# Mutating a nanobody against an insect glutaredoxin-2

Target, mitochondrial glutaredoxin-2 from Neoptera (possibly one domain of it): MGSLSSRRIPSPTQVMAATQFVKDAIAHDPIVIFSKSDCGYCQMAKECFDKLKATYKSIDLDKREDMDDIQDALEGITGARSVPRVFVNGVFIGGGSDVRKMSQNGKLEELLKK

Starting nanobody: QVQLQESGGGLVQAGGSLRLSCAASRSLSSFQQMNWYRQPPGMQRELVATITLYGIINYADSVKGRFTISRDRARNTVYLQMNSLKPEDTGVYYCNAWSINRKTREIEEYWGQGTQVTVSS

Structure prediction before any mutation:
């Protein structure tokens, strides 16, 4: 069985669907936070957007049967499976501490103004 | 059509270095993210390094401290400096980029053809 063309190589079947889900989510909403319940860093990131009165979509992975597949997809996209994974306009901007630093130095507000 | 062209692969002894280049046919600012992936022999493709539109960089754990991703926006080129190479780094290295079509709200993803890196012991 040969490889697909060098321009596109699909993920394994179990991760391919999760990767598509992640990519669809970050393409459709301006701010997407992949999160888990009872996660301090996730709450930290959400508070940064709340202070700017920015609407975000939270995807709570711990409430999903495909949680591990989505975390594998996020590792393939961002380099880590940890939460939060925060995207603005389709661009990964970091985890909770990264978002806090961007909020404190004014860069988060700049990103949201476009 | 966007094209990505890798170069700089080759045969190198363990402990050596290589620098890969990925030339894009359009401005790097048009992509949300640019990446290096690799496919070791008989294994699945895996992420090596990423650089986002805003300059945020991430590495796979297996290459941290040895590899450095960078870009030259004037030349529309992304680089992967690979130092302290190990036989485990052998594989085909692919440049990858993606953007969002704002009208359709879909990801448009692009892959290079790949460049072979072989690290001999």
């Amino acid at each position: 069985m040969g490889s697909l063309s060098s321009r596109r190589i699909p993920s394994p079947t179990q991760v391919m669907a999760a990767t598509q889900f992640v990519k669809d989510a970050i393409a459709h909403d301006p701010i997407v936070i992949f999160s888990k319940s009872d996660c301090g860093y996730c709450q930290m990131a959400k508070e940064c957007f709340d202070k700017l009165k920015a609407t975000y979509k939270s995807i709570d992975l711990d409430k999903r049967e495909d949680m591990d597949d989505i975390q594998d997809a996020l590792e393939g996209i961002t380099g880590a499976r940890s939460v939060p994974r925060v995207f603005v306009n389709g661009v990964f901007i970091g985890g909770g501490s990264d978002v806090r630093k961007m909020s404190q130095n004014g860069k988060l507000e700049e990103l949201l103004k476009k | 059509q966007v094209q990505l062209q890798e170069s700089g692969g080759g045969l190198v002894q363990a402990g050596g270095s290589l620098r890969l280049s990925c030339a894009a046919s359009r401005s790097l600012s048009s992509f949300q993210q640019m990446n290096w992936y690799r496919q070791p022999p008989g294994m699945q493709r895996e992420l090596v390094a990423t650089i986002t539109l805003y300059g945020i960089i991430n590495y796979a754990d297996s290459v941290k401290g040895r590899f450095t991703i960078s870009r030259d926006r004037a030349r529309n080129t992304v680089y992967l400096q690979m130092n302290s190479l190990k036989p485990e780094d052998t594989g085909v290295y692919y440049c990858n980029a993606w953007s969002i079509n704002r009208k359709t709200r879909e990801i448009e993803e692009y892959w290079g053809q790949g460049t072979q890196v072989t690290v001999s012991s």

Residues are numbered sequentially along each chain, without an antibody scheme. All structures here are computed models, and all binding outcomes are predictions drawn from them rather than measurements.

The site spanned a target helix bearing K23, I26, A27 and H28, a second helix around G76 and I77, and the N89–G90 loop leading into a strand with V91, F92 and I93, near L111. The nanobody's CDR3 lay along the first helix, while CDR2 covered the strand. CDR1 and the framework hydrogen-bonded to the second helix. Each step mutated the baseline, meaning the best design so far.

## Step 1: Y54H and E106D

With Y54H in CDR2 and E106D in CDR3, the prediction hardly moved, and neither was kept. Y54 had packed against target V91, I93 and L111; the smaller histidine gave up I93 at no evident cost. Neither acid at 106 touched the target steadily.

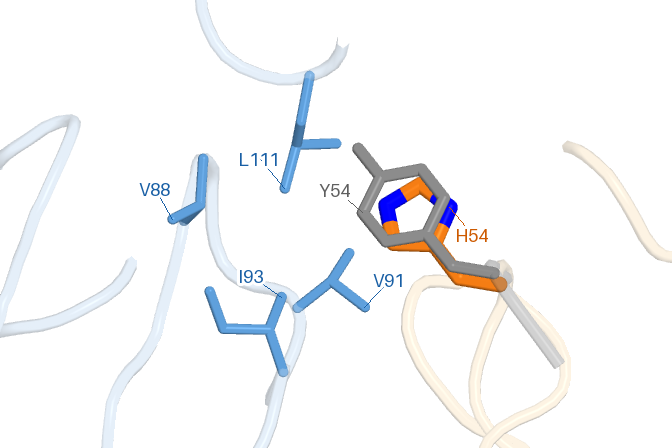
Y54H beside target V91, I93 and L111, with the old side chain gray, the new one orange and target residues blue. The close-ups each come from a single predicted structure, whose polar contacts are dashed; a bond that most other predictions lack is treated as absent in the text.

## Step 2: T50N and L53S

The CDR2 pair T50N and L53S ranked level with the baseline, which stayed. T50 had only grazed target I77 and T78, whereas asparagine hydrogen-bonded to the I77 backbone. Serine lost most of L53's packing on target V91, so gain and loss may have cancelled.

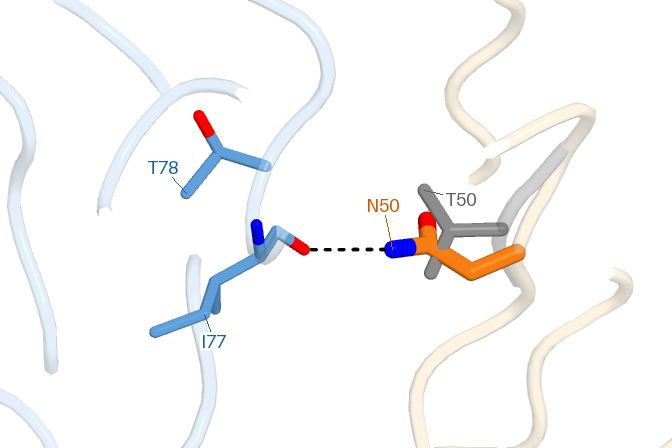
T50N with target I77 and T78.

## Step 3: Y54F and R105K

Y54F and CDR3's R105K made no real difference to predicted binding and were set aside. Phenylalanine held target V91 and L111 but not I93, and lysine lay against target H28 as arginine had. The tyrosine hydroxyl appeared dispensable.

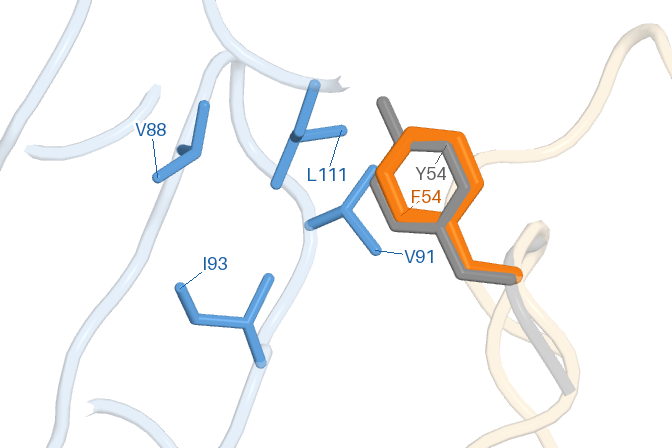
Y54F with target V91, I93 and L111.

## Step 4: Y54S and N58Y

Y54S and N58Y, both in CDR2, came out far behind in the prediction. The binder no longer had a reliable placement. Serine plausibly left the hydrophobic patch of target V91, I93 and L111 uncovered, though tyrosine might also have crowded T78 and F92, which N58 had only brushed.

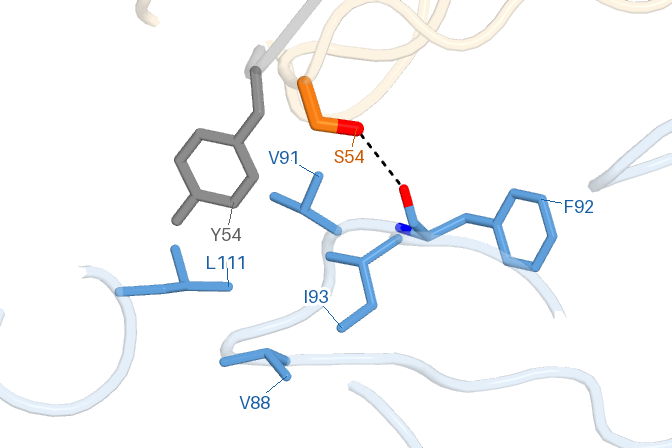
Y54S with target V91, F92, I93 and L111.

## Step 5: N58E and I107F

Combining N58E with CDR3's I107F gave a poorer predicted binder. Glutamate now packed on target T78, while phenylalanine kept isoleucine's contact with K23 but lost A27. Binder I100 also gained target I26 and G90, and binder R102 gained N89. The contacts do not explain the decline, although placing a charge against T78 may have been costly.

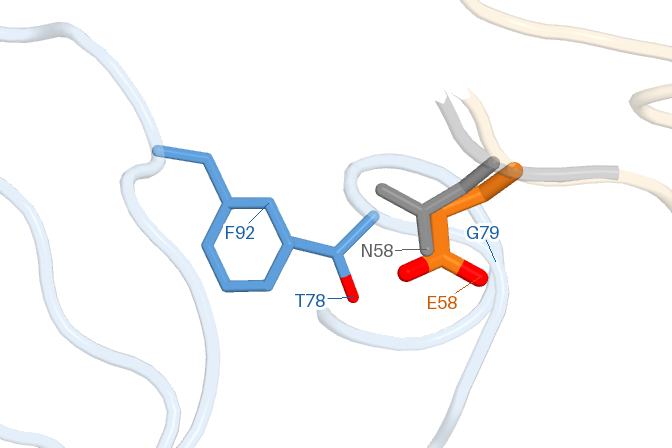
N58E with target T78, G79 and F92.

## Step 6: I100R and I107D

The CDR3 mutations I100R and I107D ranked far worse, and the model could not settle on a pose. Both isoleucines had rested on target A27, and I107 also on K23. Charged groups are expensive to strip of water, which probably made them ill suited to this surface.

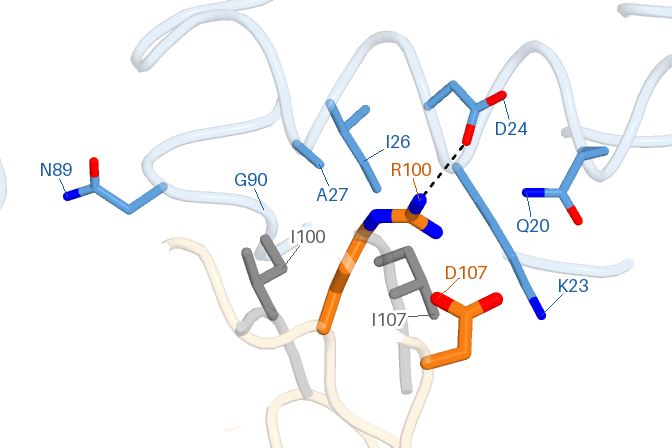
I100R and I107D with target K23, D24, I26 and A27.

## Step 7: S29D and Q32K

S29D and Q32K in CDR1 came out ahead in the prediction and became the baseline. Q32 had packed on target G90 and V91; lysine retained V91 and hydrogen-bonded to the N89 backbone, whose carbonyl is a natural partner for its amine. Position 29 made no steady contact either way, so K32 was the likelier contributor, though it was not tested alone.

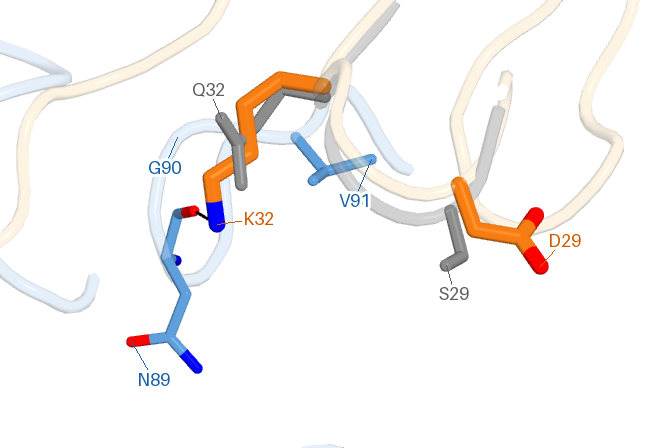
Q32K and S29D with target N89, G90 and V91.

## Step 8: W98Y and K103R

After W98Y and K103R in CDR3, the ranking was essentially unchanged, as was the baseline. Tyrosine packed on target I26 like tryptophan and added a hydrogen bond to the G90 backbone. Position 103 stayed clear of the target, and a contact between framework Q44 and target P12 disappeared.

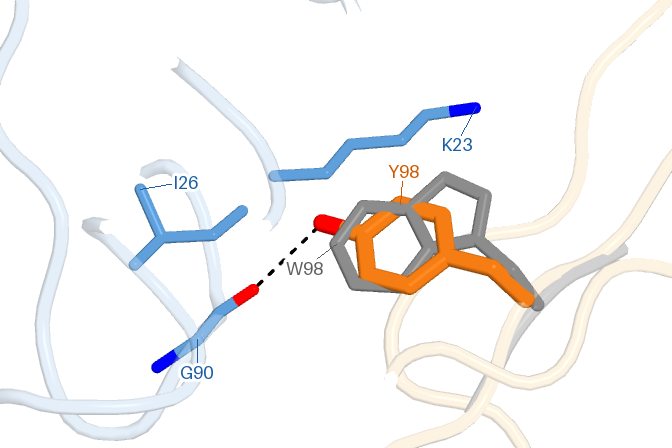
W98Y with target K23, I26 and G90.

## Step 9: I100V and R105Y

I100V with R105Y, both in CDR3, was a much poorer predicted binder. Valine still touched target A27. Tyrosine packed on A27 and H28, but lacked the hydrogen bond that R105 made to the H28 backbone in this baseline; the Q44 contact also went. Either the lost bond or the shorter residue at 100 could have been responsible.

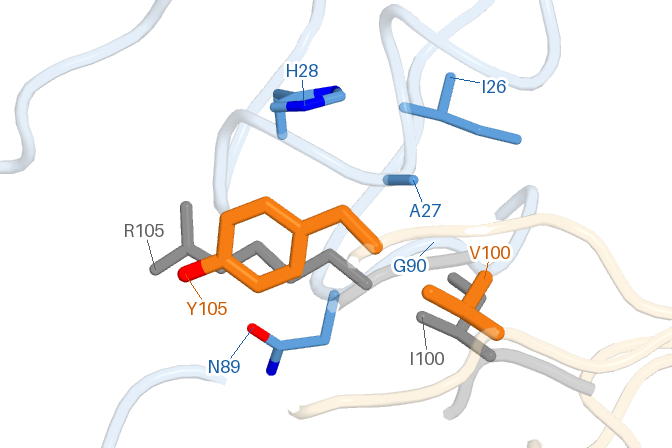
R105Y and I100V with target I26, A27 and H28.

## Step 10: W98F and I100V

Pairing W98F with I100V also ranked far worse. Position 98 still met target I26 and position 100 still met A27, so the contacts offer no explanation. Suspicion fell on the valine shared with step 9, but both side chains had shrunk and might have packed more loosely.

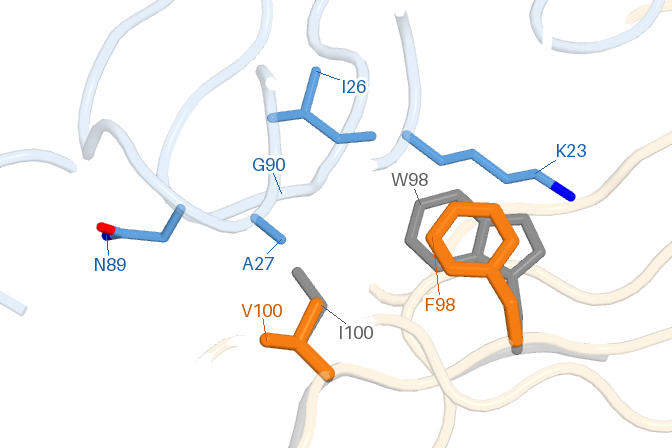
W98F and I100V with target K23, I26 and A27.

## Step 11: N35T and I107A

N35T in CDR1 and I107A produced a better predicted binder, and both were carried forward. Alanine kept target K23 but lost A27, and position 35 had no steady contact before or after. Framework L47 gained target G79 while Q44 lost P12. A small shift in how the nanobody sat may have helped, but neither mutation could be credited individually.

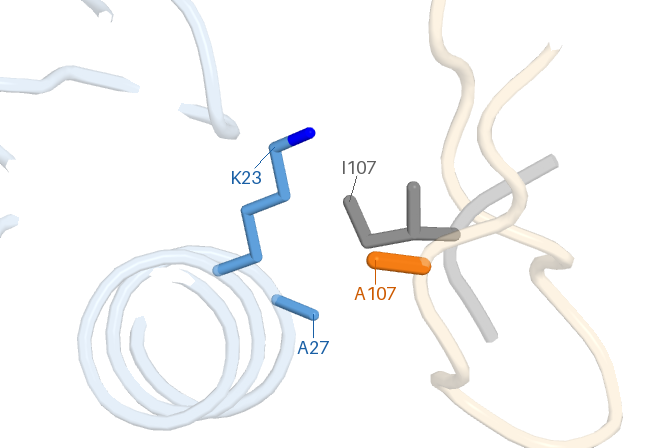
I107A with target K23 and A27.

## Step 12: W98Y and A107F

W98Y together with A107F ranked better and formed the next baseline. W98 had been touching target K23 and I26; tyrosine kept I26 and again bonded to the G90 backbone. Phenylalanine extended alanine's K23 contact to I26. Binder L47 gained target I77, and L53 lost V91.

Neither residue had brought improvement in its earlier pairing (steps 5 and 8). Perhaps the smaller ring at 98 left room for F107, though the background had also changed.

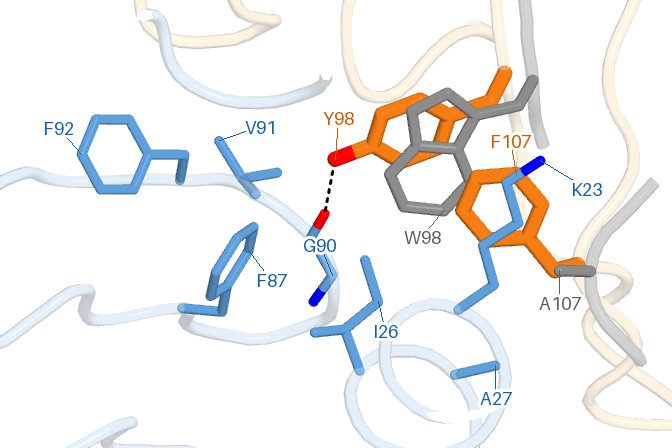
W98Y and A107F with target K23, I26, A27 and G90.

## Step 13: Y54I and F107L

Y54I and F107L tied with the baseline in the prediction and were not adopted. Isoleucine covered target V91 and I93 but missed L111, while leucine preserved the K23 and I26 contacts. Aliphatic bulk could apparently stand in for a ring at both positions.

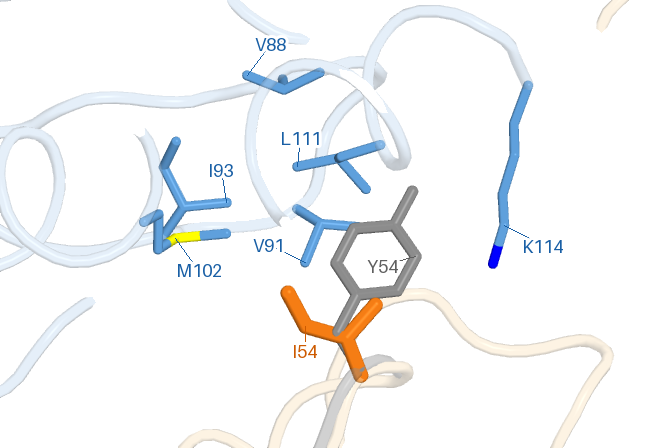
Y54I with target V91, I93 and L111.

## Step 14: K32H and T52I

K32H in CDR1 and T52I in CDR2 fell far behind in the prediction. Histidine matched lysine's bond to target N89 and its packing on G90 and V91, whereas position 52 moved from V91 to F92. The bulkier isoleucine may have disturbed CDR2, or lysine's positive charge may have mattered.

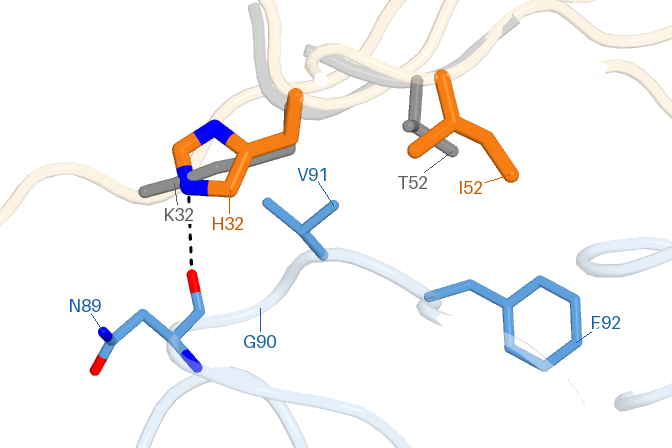
K32H and T52I with target N89, G90, V91 and F92.

## Step 15: I56L and Y98L

The design carrying I56L in CDR2 and Y98L in CDR3 ranked far worse. L56 kept target I93 and added F92, but L98 lost both I26 and the G90 bond, merely skimming K23. Binder L53 replaced T52 on target V91, and F107 reached A27. Losing the tyrosine's packing and hydrogen bond seemed the likeliest cause.

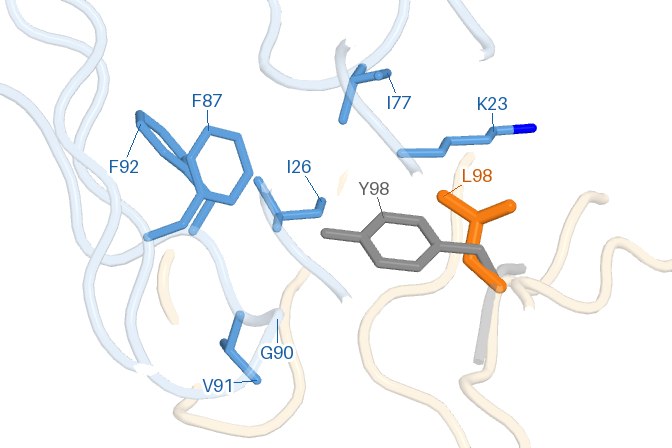
Y98L with target K23, I26 and G90.

## Step 16: I56V and Y98S

I56V and Y98S made a poorer predicted binder. Valine traded target I93 for F92, serine made no steady contact, and binder N58 settled on target T78. This again suggested a need for the ring at 98, although the contacts do not reveal why the drop was milder than in step 15.

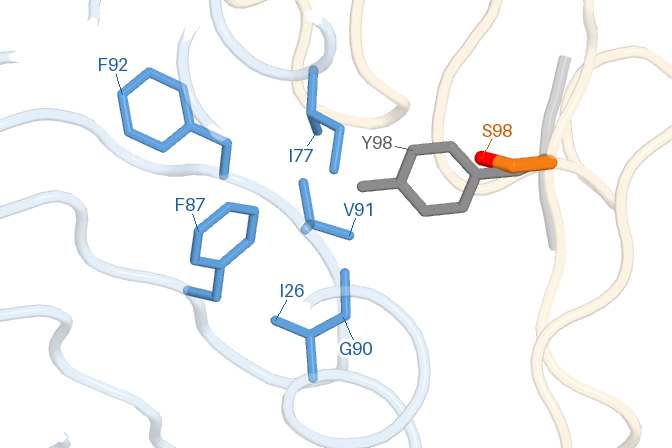
Y98S with target I26, F87 and G90.

## Step 17: I100L and F107A

With I100L and F107A, the design came out behind in the prediction. Leucine kept target A27 and added G90, while alanine held K23 but lost I26. Alanine had been acceptable beside W98, so bulk at 107 may matter more beside the smaller Y98; the leucine could also have been at fault.

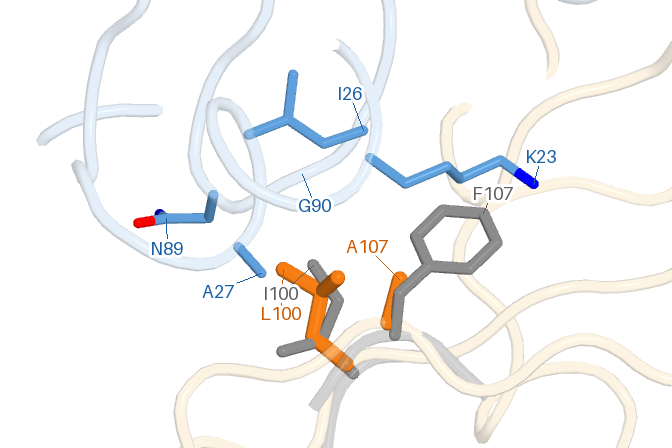
I100L and F107A with target K23, I26, A27 and G90.

## Step 18: S99E and E106K

S99E and E106K in CDR3 ranked about the same, leaving the baseline in place. Position 99 remained off the interface, and K106 only just reached target A27. Binder I100 gained target G90 and R105 bonded to the H28 backbone, without evident benefit. Charge seemed well tolerated at these peripheral positions.

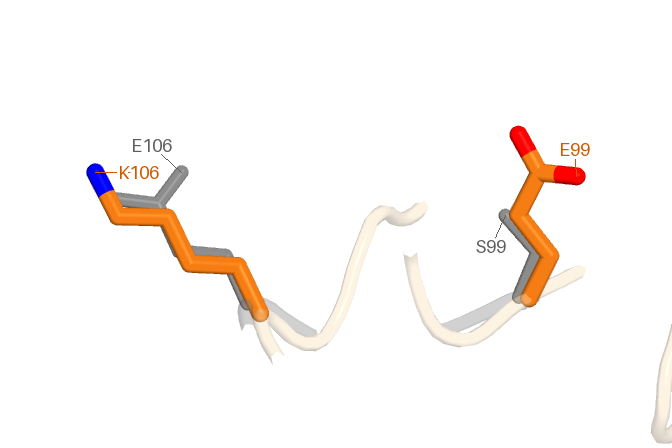
E106K and S99E, with no target residue near enough to be drawn.

## Step 19: T50S and F107D

T50S in CDR2 with F107D ranked far worse and yielded no dependable pose. T50 had scarcely met target I77 and T78, while F107 had covered K23 and I26. As in step 6, aspartate probably clashed with the nonpolar character of this patch, despite the nearby lysine.

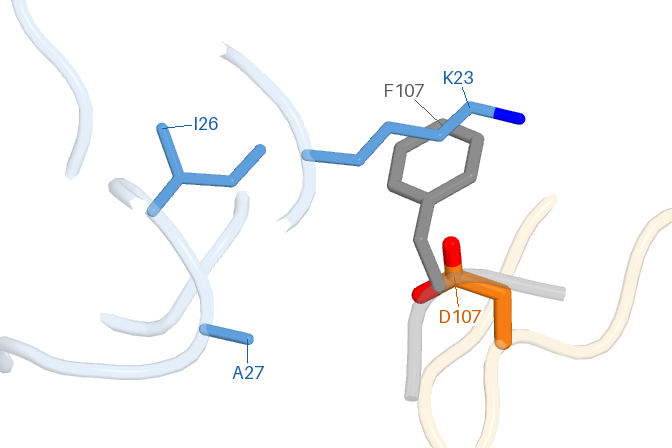
F107D with target K23, I26 and A27.

## The best design and the target's preferences

The best design came from step 12 and carried S29D, Q32K, N35T, W98Y and I107F relative to the start. It was a far better predicted binder than the starting nanobody, with a confidently modelled interface.

Final sequence: QVQLQESGGGLVQAGGSLRLSCAASRSLDSFKQMTWYRQPPGMQRELVATITLYGIINYADSVKGRFTISRDRARNTVYLQMNSLKPEDTGVYYCNAYSINRKTREFEEYWGQGTQVTVSS

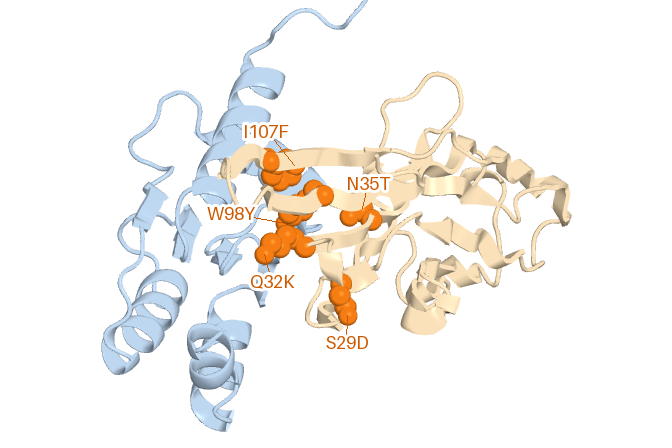
The final complex, with the target pale blue, the binder pale orange and side chains that differ from the start as orange spheres.

The predictions favor hydrophobic cover on two target patches. On the K23–A27 helix, that means an aromatic residue at binder 98, preferably tyrosine bonding to G90, alongside phenylalanine or leucine at 107 and isoleucine at 100. On the V91, I93 and L111 patch, they favor a ring or sizeable aliphatic side chain at 54, supported by T52 and I56.

Polar contacts complete the modelled interface. Binder K32, Q33 and Y37 bond to the target backbone at N89, I77 and G76 respectively, and binder E109 forms a salt bridge with K23, while L47 packs on I77 and G79. Of these, only position 32 was varied.

The predictions argue against aspartate at 107, valine or arginine at 100, leucine or serine at 98, and serine at 54. Since mutations always came in pairs, each of these warnings is an inference.